The target is a DUF6265 family protein from an unclassified Pedobacter, possibly a single domain of it.

Target sequence: MKKYLVFLAIGLSFQISAVAQNKSIKQFSFMLGTWDKKTEKGKLSETWVRTKDGLLGKSYKHSLKGDSILMETVVIKKIDNDFYFCVTGAQEDKTKMVKFKLISFEDKLLMFENKTHDFPQRIVYENKGRDNLFAWIWGVSNGKEGKLEFNYKRRK

Its site spans strands and loops, where nonpolar Leu44, Met71, Phe119 and Leu148 lie among charged residues such as Lys41, Lys61 and Asp118. The binder is a 94-residue minibinder that meets this surface with helices 1 and 3.

Starting binder: MEESEEEKYRKRFVRNLKIALEQLEVLIEHVEEPAGGKDEKLQKLLEEAYEEMKILREMIERGDSIESLKEQYERVRPEVRKLINEYAAVKRKQ

Predicted starting complex, target first:
């Protein structure tokens, strides 16, 4: 018996891997919208909108009196063949941009990593249904783990 | 003549530093309620982080040099990190 099927299986494996690495901005669609988390001192919010090249995110801290502070501006975009979570601070100063590379391959979980950053080293967004966005940040220093979790609700 | 380049740089630096302090406060608030007197180690770490932040806020208000502000910020960062790490450890044991 000749073993021609083994050759075909190897070829399909390489093709699938190449396709799996060409992700689209549609995998980020669950993040789109405005999201709120109530706190004792007010509210945290994030807004995510689609742009020509990816997504634009902005995070805010709101006081009980309704005053707001823009804390961070984020661009999610493709650089070469990979997506990056690019944080430039409140005024979008690209000379101070910190990039976190997308390292997850799951539809409901987006994990961005920068191993050289102090904290966080991972920024994660999880799709918990239409109206629920679970975010968490994580990092390790001297063998000690740090993690903080944020449960967001979609603003109607 | 209005502002020198050095004055413009200082204004941007101070504005960015104030925003960084607000971001650190968001992180601390995630531990503040559980640390409210029930876990002595977390409460101590919380107070130490807030104390270093208060010092930095006072230095900003009185117009201390950028170099001094950077040095104090580098004292704040590890205190907040210790707090976050201890909180995560306590949560894992619950």
């Amino acid at each position: 018996m000749k073993k021609y099927l083994v050759f075909l299986a190897i070829g399909l494996s390489f093709q699938i891997s190449a396709v799996a690495q060409n992700k689209s901005i549609k995998q980020f669609s669950f993040m789109l919208g405005t999201w709120d988390k109530k706190t004792e001192k007010g509210k945290l919010s994030e807004t995510w909108v689609r742009t020509k090249d990816g997504l634009l995110g902005k995070s805010y801290k709101h006081s009980l009196k309704g005053d707001s502070i823009l804390m961070e501006t984020v661009v999610i975009k493709k650089i070469d063949n990979d997506f990056y979570f690019c944080v430039t601070g409140a005024q979008e100063d690209k000379t101070k941009m910190v990039k976190f590379k997308l390292i997850s391959f799951e539809d409901k979980l987006l994990m961005f990593e920068n191993k050289t950053h102090d904290f966080p080293q991972r920024i994660v967004y999880e799709n918990k249904g239409r109206d629920n966005l679970f975010a968490w940040i994580w990092g390790v220093s001297n063998g000690k783990e740090g993690k903080l979790e944020f449960n967001y609700k979609r603003r109607k | 003549m209005e502002e020198s380049e050095e004055e413009k740089y200082r204004k941007r630096f101070v504005r960015n530093l104030k925003i960084a302090l607000e971001q650190l406060e968001v992180l601390i608030e995630h531990v503040e309620e559980p640390a409210g007197g029930k876990d002595e180690k977390l409460q101590k770490l919380l107070e130490e982080a807030y104390e270093e932040m208060k010092i930095l806020r006072e230095m900003i208000e009185r117009g201390d040099s950028i170099e001094s502000l950077k040095e104090q910020y580098e004292r704040v960062r590890p205190e907040v990190r210790k707090l976050i790490n201890e909180y995560a450890a306590v949560k894992r044991k619950q």

All structures and binding changes here are computed predictions, not observations. Each trial makes replacements in the baseline, the best binder so far.

Trial 1. Is the binder predicted to be worse than the baseline after Ile84→Met/Asn85→Asp?

Result: Yes, far worse. On helix 3, Ile84 rests against target Phe119, Gly146 and Leu148, while Asn85 hydrogen-bonds to the Gly146 backbone. The variant cannot be placed reliably, so its contacts are unknown, and neither replacement can be singled out.

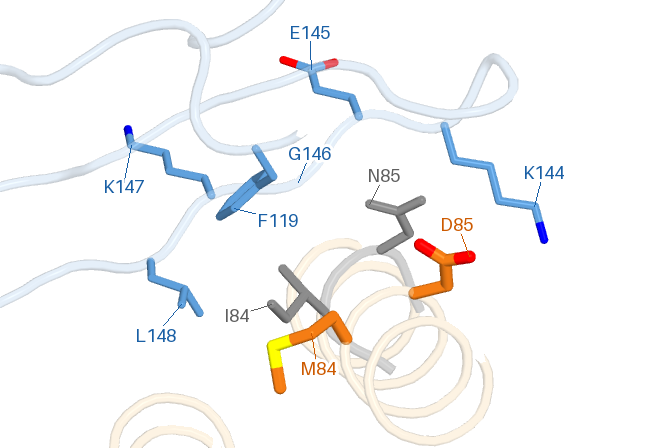
Ile84→Met/Asn85→Asp near target Phe119, Gly146 and Leu148, with old side chains gray, new ones orange and target residues blue. Each close-up shows one of several predicted models, with close polar atoms joined by dashes; only those that persist from model to model count as bonds in the text.

Trial 2. Is it true that the Ile19→Val/Gln23→Lys variant is expected to bind more poorly?

Result: No, more strongly. On helix 1, position 19 shifts from target Met71 to Ala90. Position 23 loses a backbone hydrogen bond to target Met71 but still touches it, and gains a salt bridge to target Glu72. That charge pair may explain the gain, though it is not tested alone. Both replacements are kept.

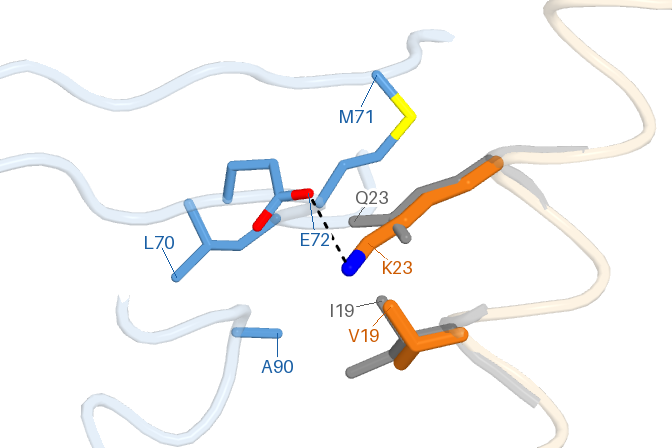
Ile19→Val/Gln23→Lys beside target Met71, Glu72 and Ala90.

Trial 3. What would you expect Arg15→Tyr/Val26→Gly to do to binding, if anything?

Result: Probably weaken it. On helix 1, Tyr15 leans on target Gln91, which arginine only grazed. Val26 nestles against target Leu44, Lys61 and Met71, and glycine gives up most of that contact, a plausible cause. Salt bridges to target Lys41 also disappear.

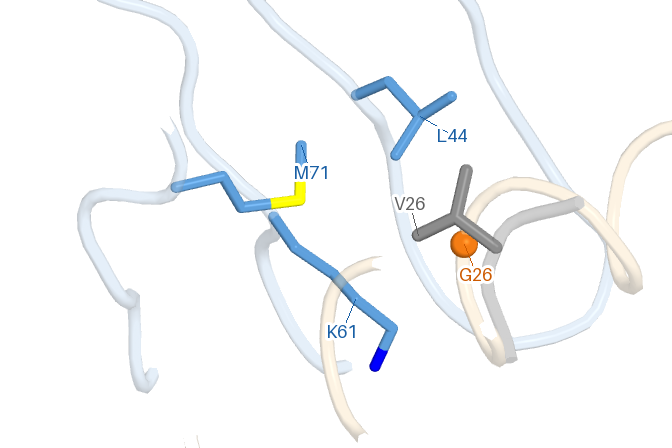
Val26→Gly beside target Leu44, Lys61 and Met71.

Trial 4. Does Ala20→Lys weaken or strengthen the modelled association?

Result: It strengthens it. Ala20, on helix 1, has no lasting target contact, whereas the long, positive lysine reaches target Glu92. This added salt bridge probably helps, and binder Glu33 also gains a hydrogen bond to the target's Glu40 backbone. Lys20 joins the baseline.

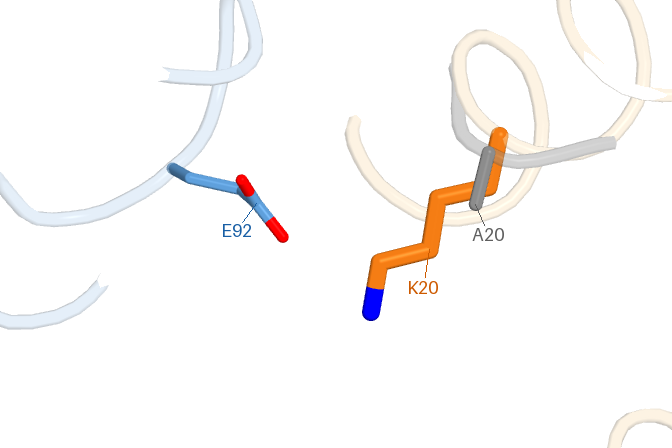
Ala20→Lys beside target Glu92.

Trial 5. Would Glu22→Asp/Val26→Ala be a step backward in predicted binding?

Result: Yes, a large one. On helix 1, the shorter Asp22 still touches target Ile69 but loses the salt bridge to target Lys61. Ala26 also loses Lys61, while retaining target Leu44 and Met71. Reduced reach at either position could be responsible.

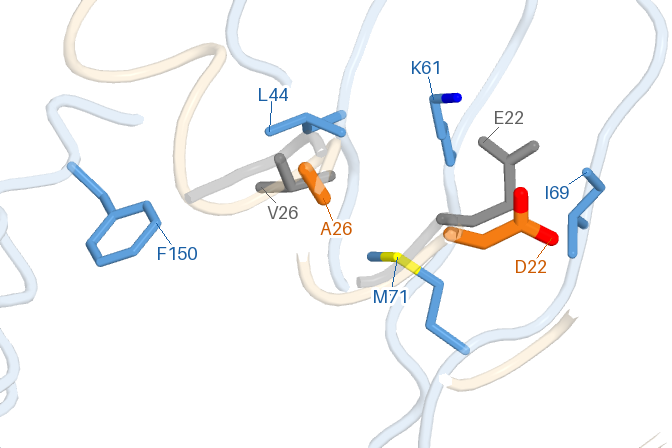
Glu22→Asp/Val26→Ala near target Leu44, Lys61, Ile69 and Met71.

Trial 6. Is Arg92→Trp tolerated without loss of predicted affinity?

Result: No, affinity is expected to fall. On helix 3, tryptophan trades arginine's salt bridge with target Glu145 for contact with target Lys147 and Glu149. An aromatic ring seems a poor substitute for a positive charge on this polar stretch.

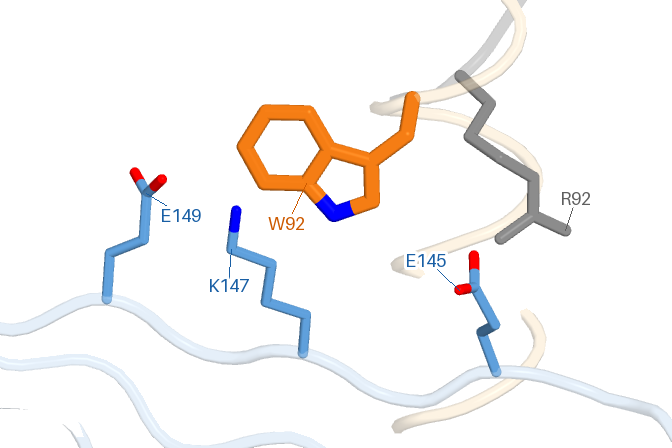
Arg92→Trp near target Glu145, Lys147 and Glu149.

Trial 7. Is predicted binding worse than the baseline's after Ile84→Phe?

Result: Yes, much worse. The ring keeps contact with target Phe119 and Leu148 but loses Gly146, and binder Arg81 loses its hydrogen bond to the target's Asp118 backbone. Both side chains are nonpolar, so this lone replacement suggests that shape matters here.

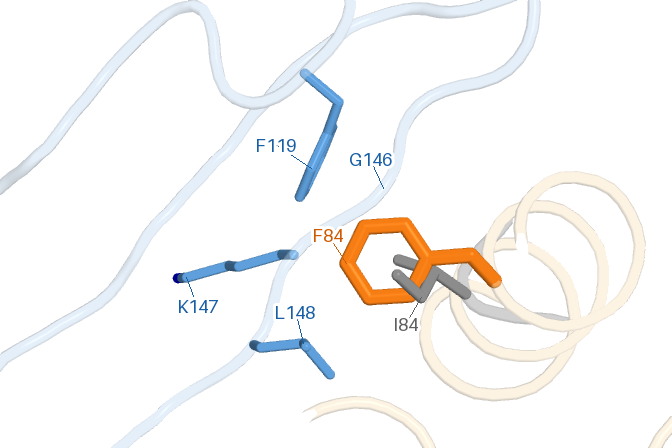
Ile84→Phe among target Phe119, Gly146 and Leu148.

Trial 8. Is it true that the Lys23→Pro/Arg81→Tyr variant is predicted to bind more poorly?

Result: Yes, far more poorly, and no dependable binding arrangement emerges. The replacements remove the charges that pair Lys23 with target Glu72 and, on helix 3, Arg81 with target Asp118. Proline may also distort helix 1, but these effects cannot be separated.

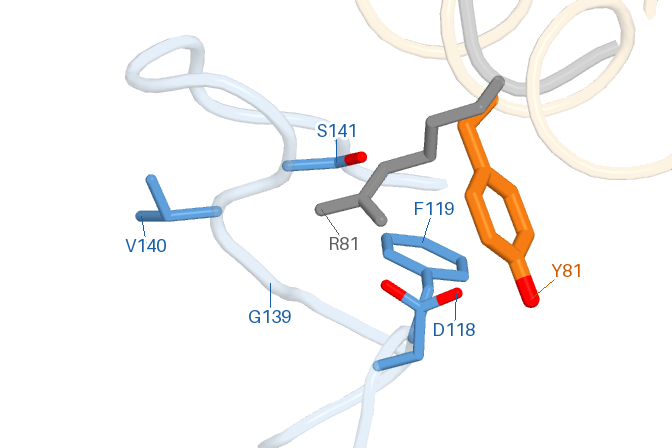
Arg81→Tyr near target Asp118, Phe119 and Ser141.

Trial 9. What effect on binding, if any, would you expect from Arg15→Leu/Ile84→Leu?

Result: Probably a severe weakening. Leu15 touches target Gln91 but lacks arginine's hydrogen bond to it. Leu84 loses isoleucine's steady contact with target Phe119, Gly146 and Leu148. The two are the same size, so branching may matter, although position 15 could share the blame.

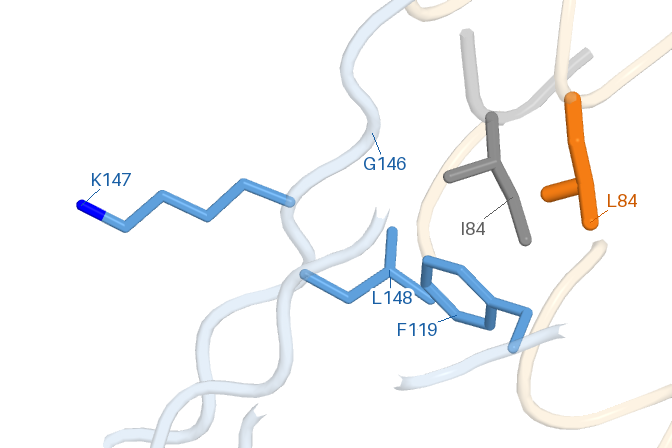
Ile84→Leu near target Phe119, Gly146 and Leu148.

Trial 10. Does Lys20→Leu/Ile84→Val weaken or strengthen the computed association?

Result: It greatly weakens it. Leu20 lies against target Gln91, abandoning the salt bridge to target Glu92. Val84 keeps isoleucine's partners with a smaller side chain. The missing charge, a looser fit or both may account for the drop.

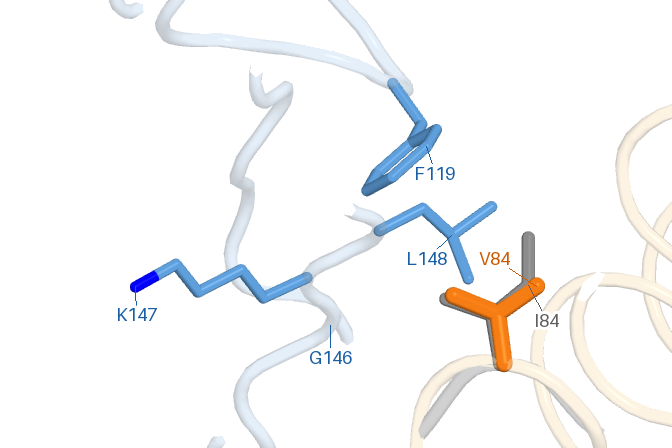
Ile84→Val near target Phe119, Gly146 and Leu148.

Trial 11. Would Val19→Met/Arg81→Leu be a step backward?

Result: No, predicted binding roughly stands still. Met19 adds target Ile69 to valine's current partners, Met71 and Gln91. Leu81 stays against target Phe119 but gives up arginine's salt bridge and hydrogen bond to target Asp118. Those bonds may be dispensable, or their loss offset.

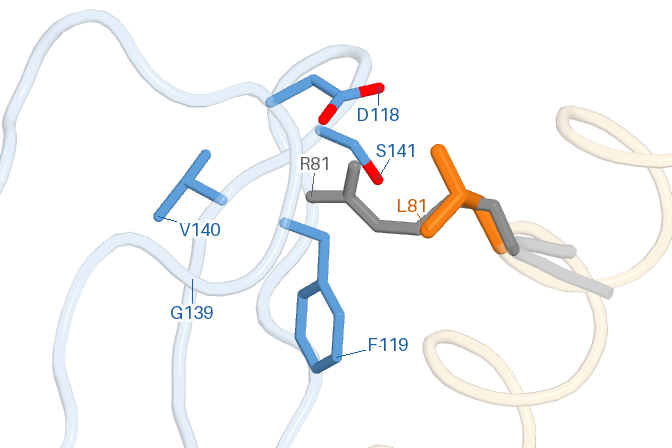
Arg81→Leu near target Asp118, Phe119 and Ser141.

Trial 12. Is Lys91→Asn tolerated without loss of modelled affinity?

Result: No, a loss is predicted. In the baseline, Lys91 on helix 3 forms a salt bridge with target Glu149. Shorter, neutral asparagine makes no lasting contact, suggesting that the charge pair contributes.

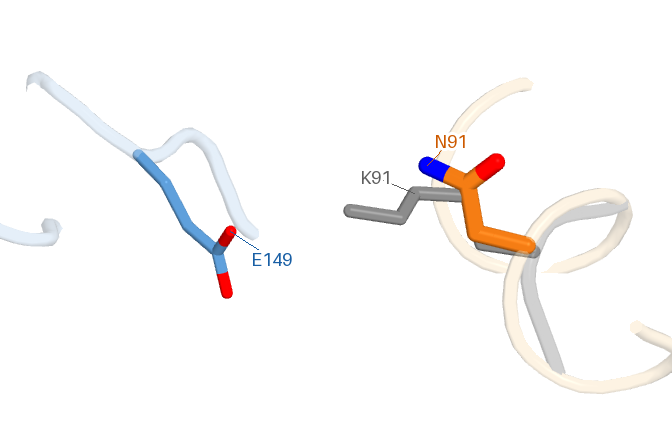
Lys91→Asn beside target Glu149.

Trial 13. Is the binder expected to be worse than the baseline after Glu22→Tyr/Ala88→Gln?

Result: No, about the same. Tyr22 lies against target Lys61 and Ile69 without glutamate's salt bridge, while binder Glu29 picks up one with Lys61. On helix 3, Gln88 keeps target Gly146 and adds Glu145. Other salt bridges lapse, so gains and losses may cancel. Neither replacement is kept.

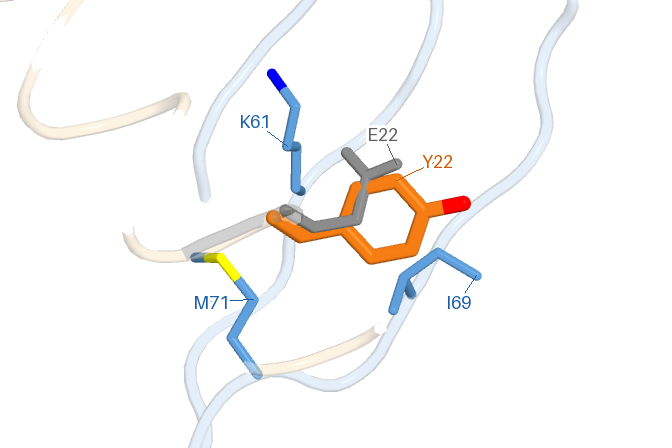
Glu22→Tyr near target Lys61, Ile69 and Met71.

Trial 14. Is it true that the Glu22→Trp/Ile84→Arg variant has poorer predicted binding?

Result: Yes, far poorer, and its placement on the target is uncertain. Tryptophan removes the charge facing target Lys61, and arginine puts a charge where isoleucine met nonpolar target Phe119 and Leu148. The latter looks especially unsuitable, but is not tested alone.

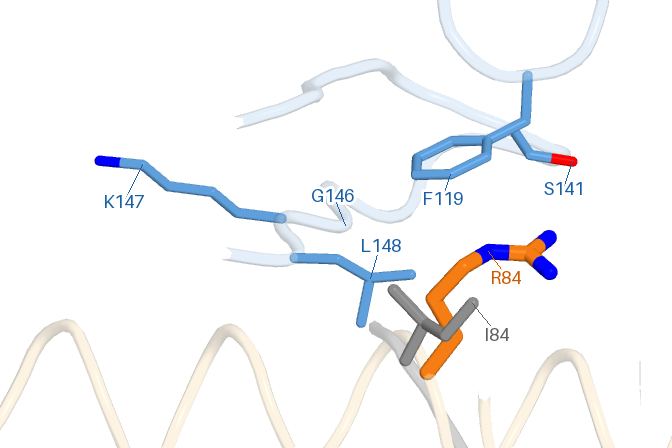
Ile84→Arg near target Phe119, Gly146 and Leu148.

Trial 15. What would you expect Arg77→Lys/Arg81→Leu to do to binding, if anything?

Result: Probably strengthen it. On helix 3, Lys77 preserves the salt bridge to target Asp118. Leu81 drops arginine's bonds to that residue but stays against target Phe119, a suitable nonpolar partner. Binder Asn85 gains a hydrogen bond to target Ser141. Leu81 and that bond also appear in trial 11 without a net gain, so the contacts do not fully explain this one. Both replacements are kept.

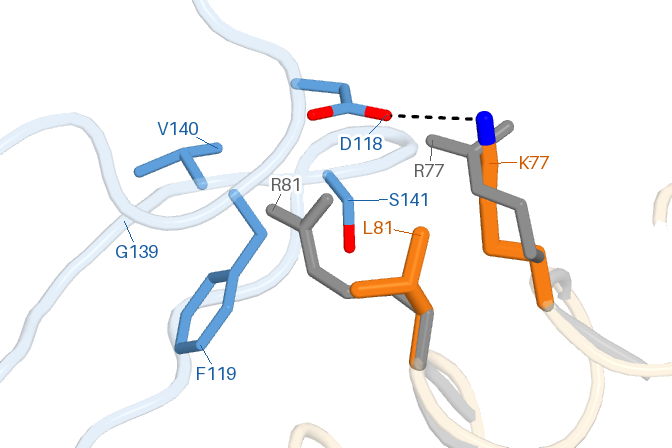
Arg77→Lys/Arg81→Leu near target Asp118, Phe119 and Ser141.

Trial 16. Does Glu29→Asp weaken or strengthen the predicted association?

Result: Neither, to any clear degree. Both acids pair with target Lys41 from helix 1, so the shorter side chain apparently reaches well enough. The baseline stays.

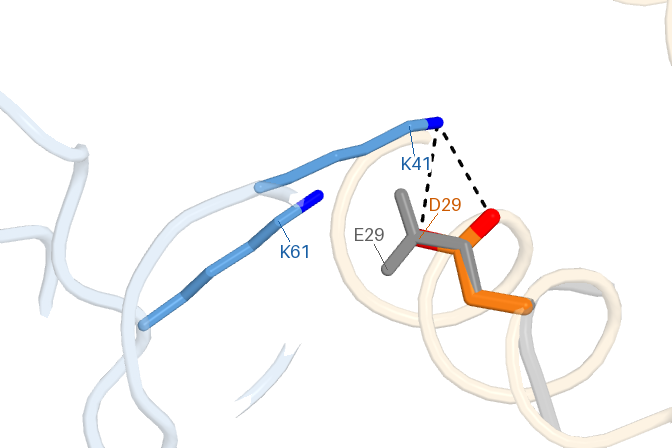
Glu29→Asp near target Lys41 and Lys61.

Trial 17. Would Met53→Leu be a step backward in modelled binding?

Result: No, more like standing still. Position 53 is on helix 2, where neither side chain holds a contact with the target, which probably explains the indifference. Met53 stays.

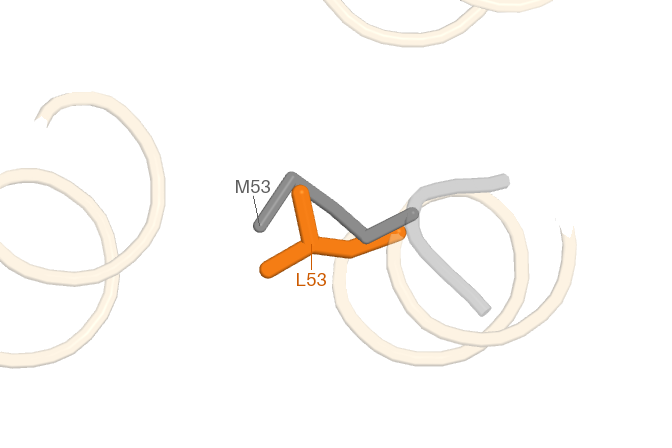
Met53→Leu, with no target residue close enough to show.

Trial 18. Is Arg15→Ala/Glu67→Ala tolerated without loss of predicted affinity?

Result: Yes, with little change. Position 15 still touches target Gln91, and position 67, on helix 3, has no steady partner on the target either way. Binder Lys20 loses its salt bridge to target Glu92, a caution against resting too much on that contact. Neither replacement is kept.

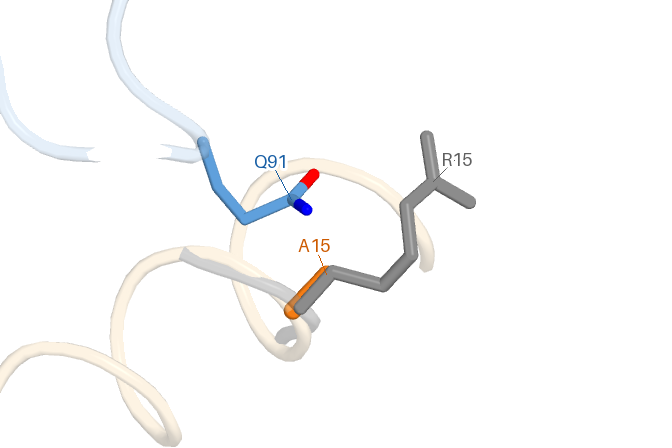
Arg15→Ala beside target Gln91.

The best design comes from trial 15 and carries Ile19→Val/Ala20→Lys/Gln23→Lys/Arg77→Lys/Arg81→Leu. It is predicted to bind far better than the start, with a confidently modelled interface.

Final binder: MEESEEEKYRKRFVRNLKVKLEKLEVLIEHVEEPAGGKDEKLQKLLEEAYEEMKILREMIERGDSIESLKEQYERVKPEVLKLINEYAAVKRKQ

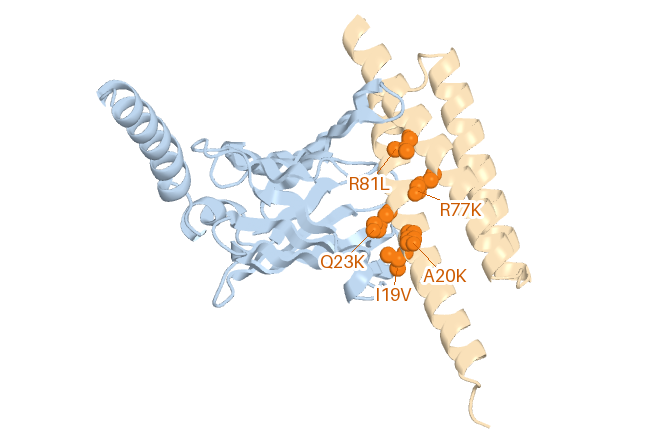
The final complex, with the target pale blue, the binder pale orange and side chains that differ from the start as orange spheres.

The predictions favor closely fitted nonpolar contacts bordered by complementary charges. Binder position 84 prefers isoleucine against target Phe119, Gly146 and Leu148, and position 26 appears to need valine's bulk against target Leu44 and Met71. Leucine suits position 81 when accompanied by Lys77. Positive side chains are favored at binder positions 20, 23, 77, 91 and 92, facing target Glu92, Glu72, Asp118, Glu149 and Glu145 respectively. Binder acids at 22, 25 and 29 meet target Lys41 and Lys61, with some latitude at 22 and 29.

The predictions argue against removing the charge at binder position 91 or 92 and, from paired replacements only, against shrinking Val26 or putting proline at 23. Above all, they favor leaving Ile84 alone: every variant that changes it fares far worse, although only phenylalanine is tested by itself.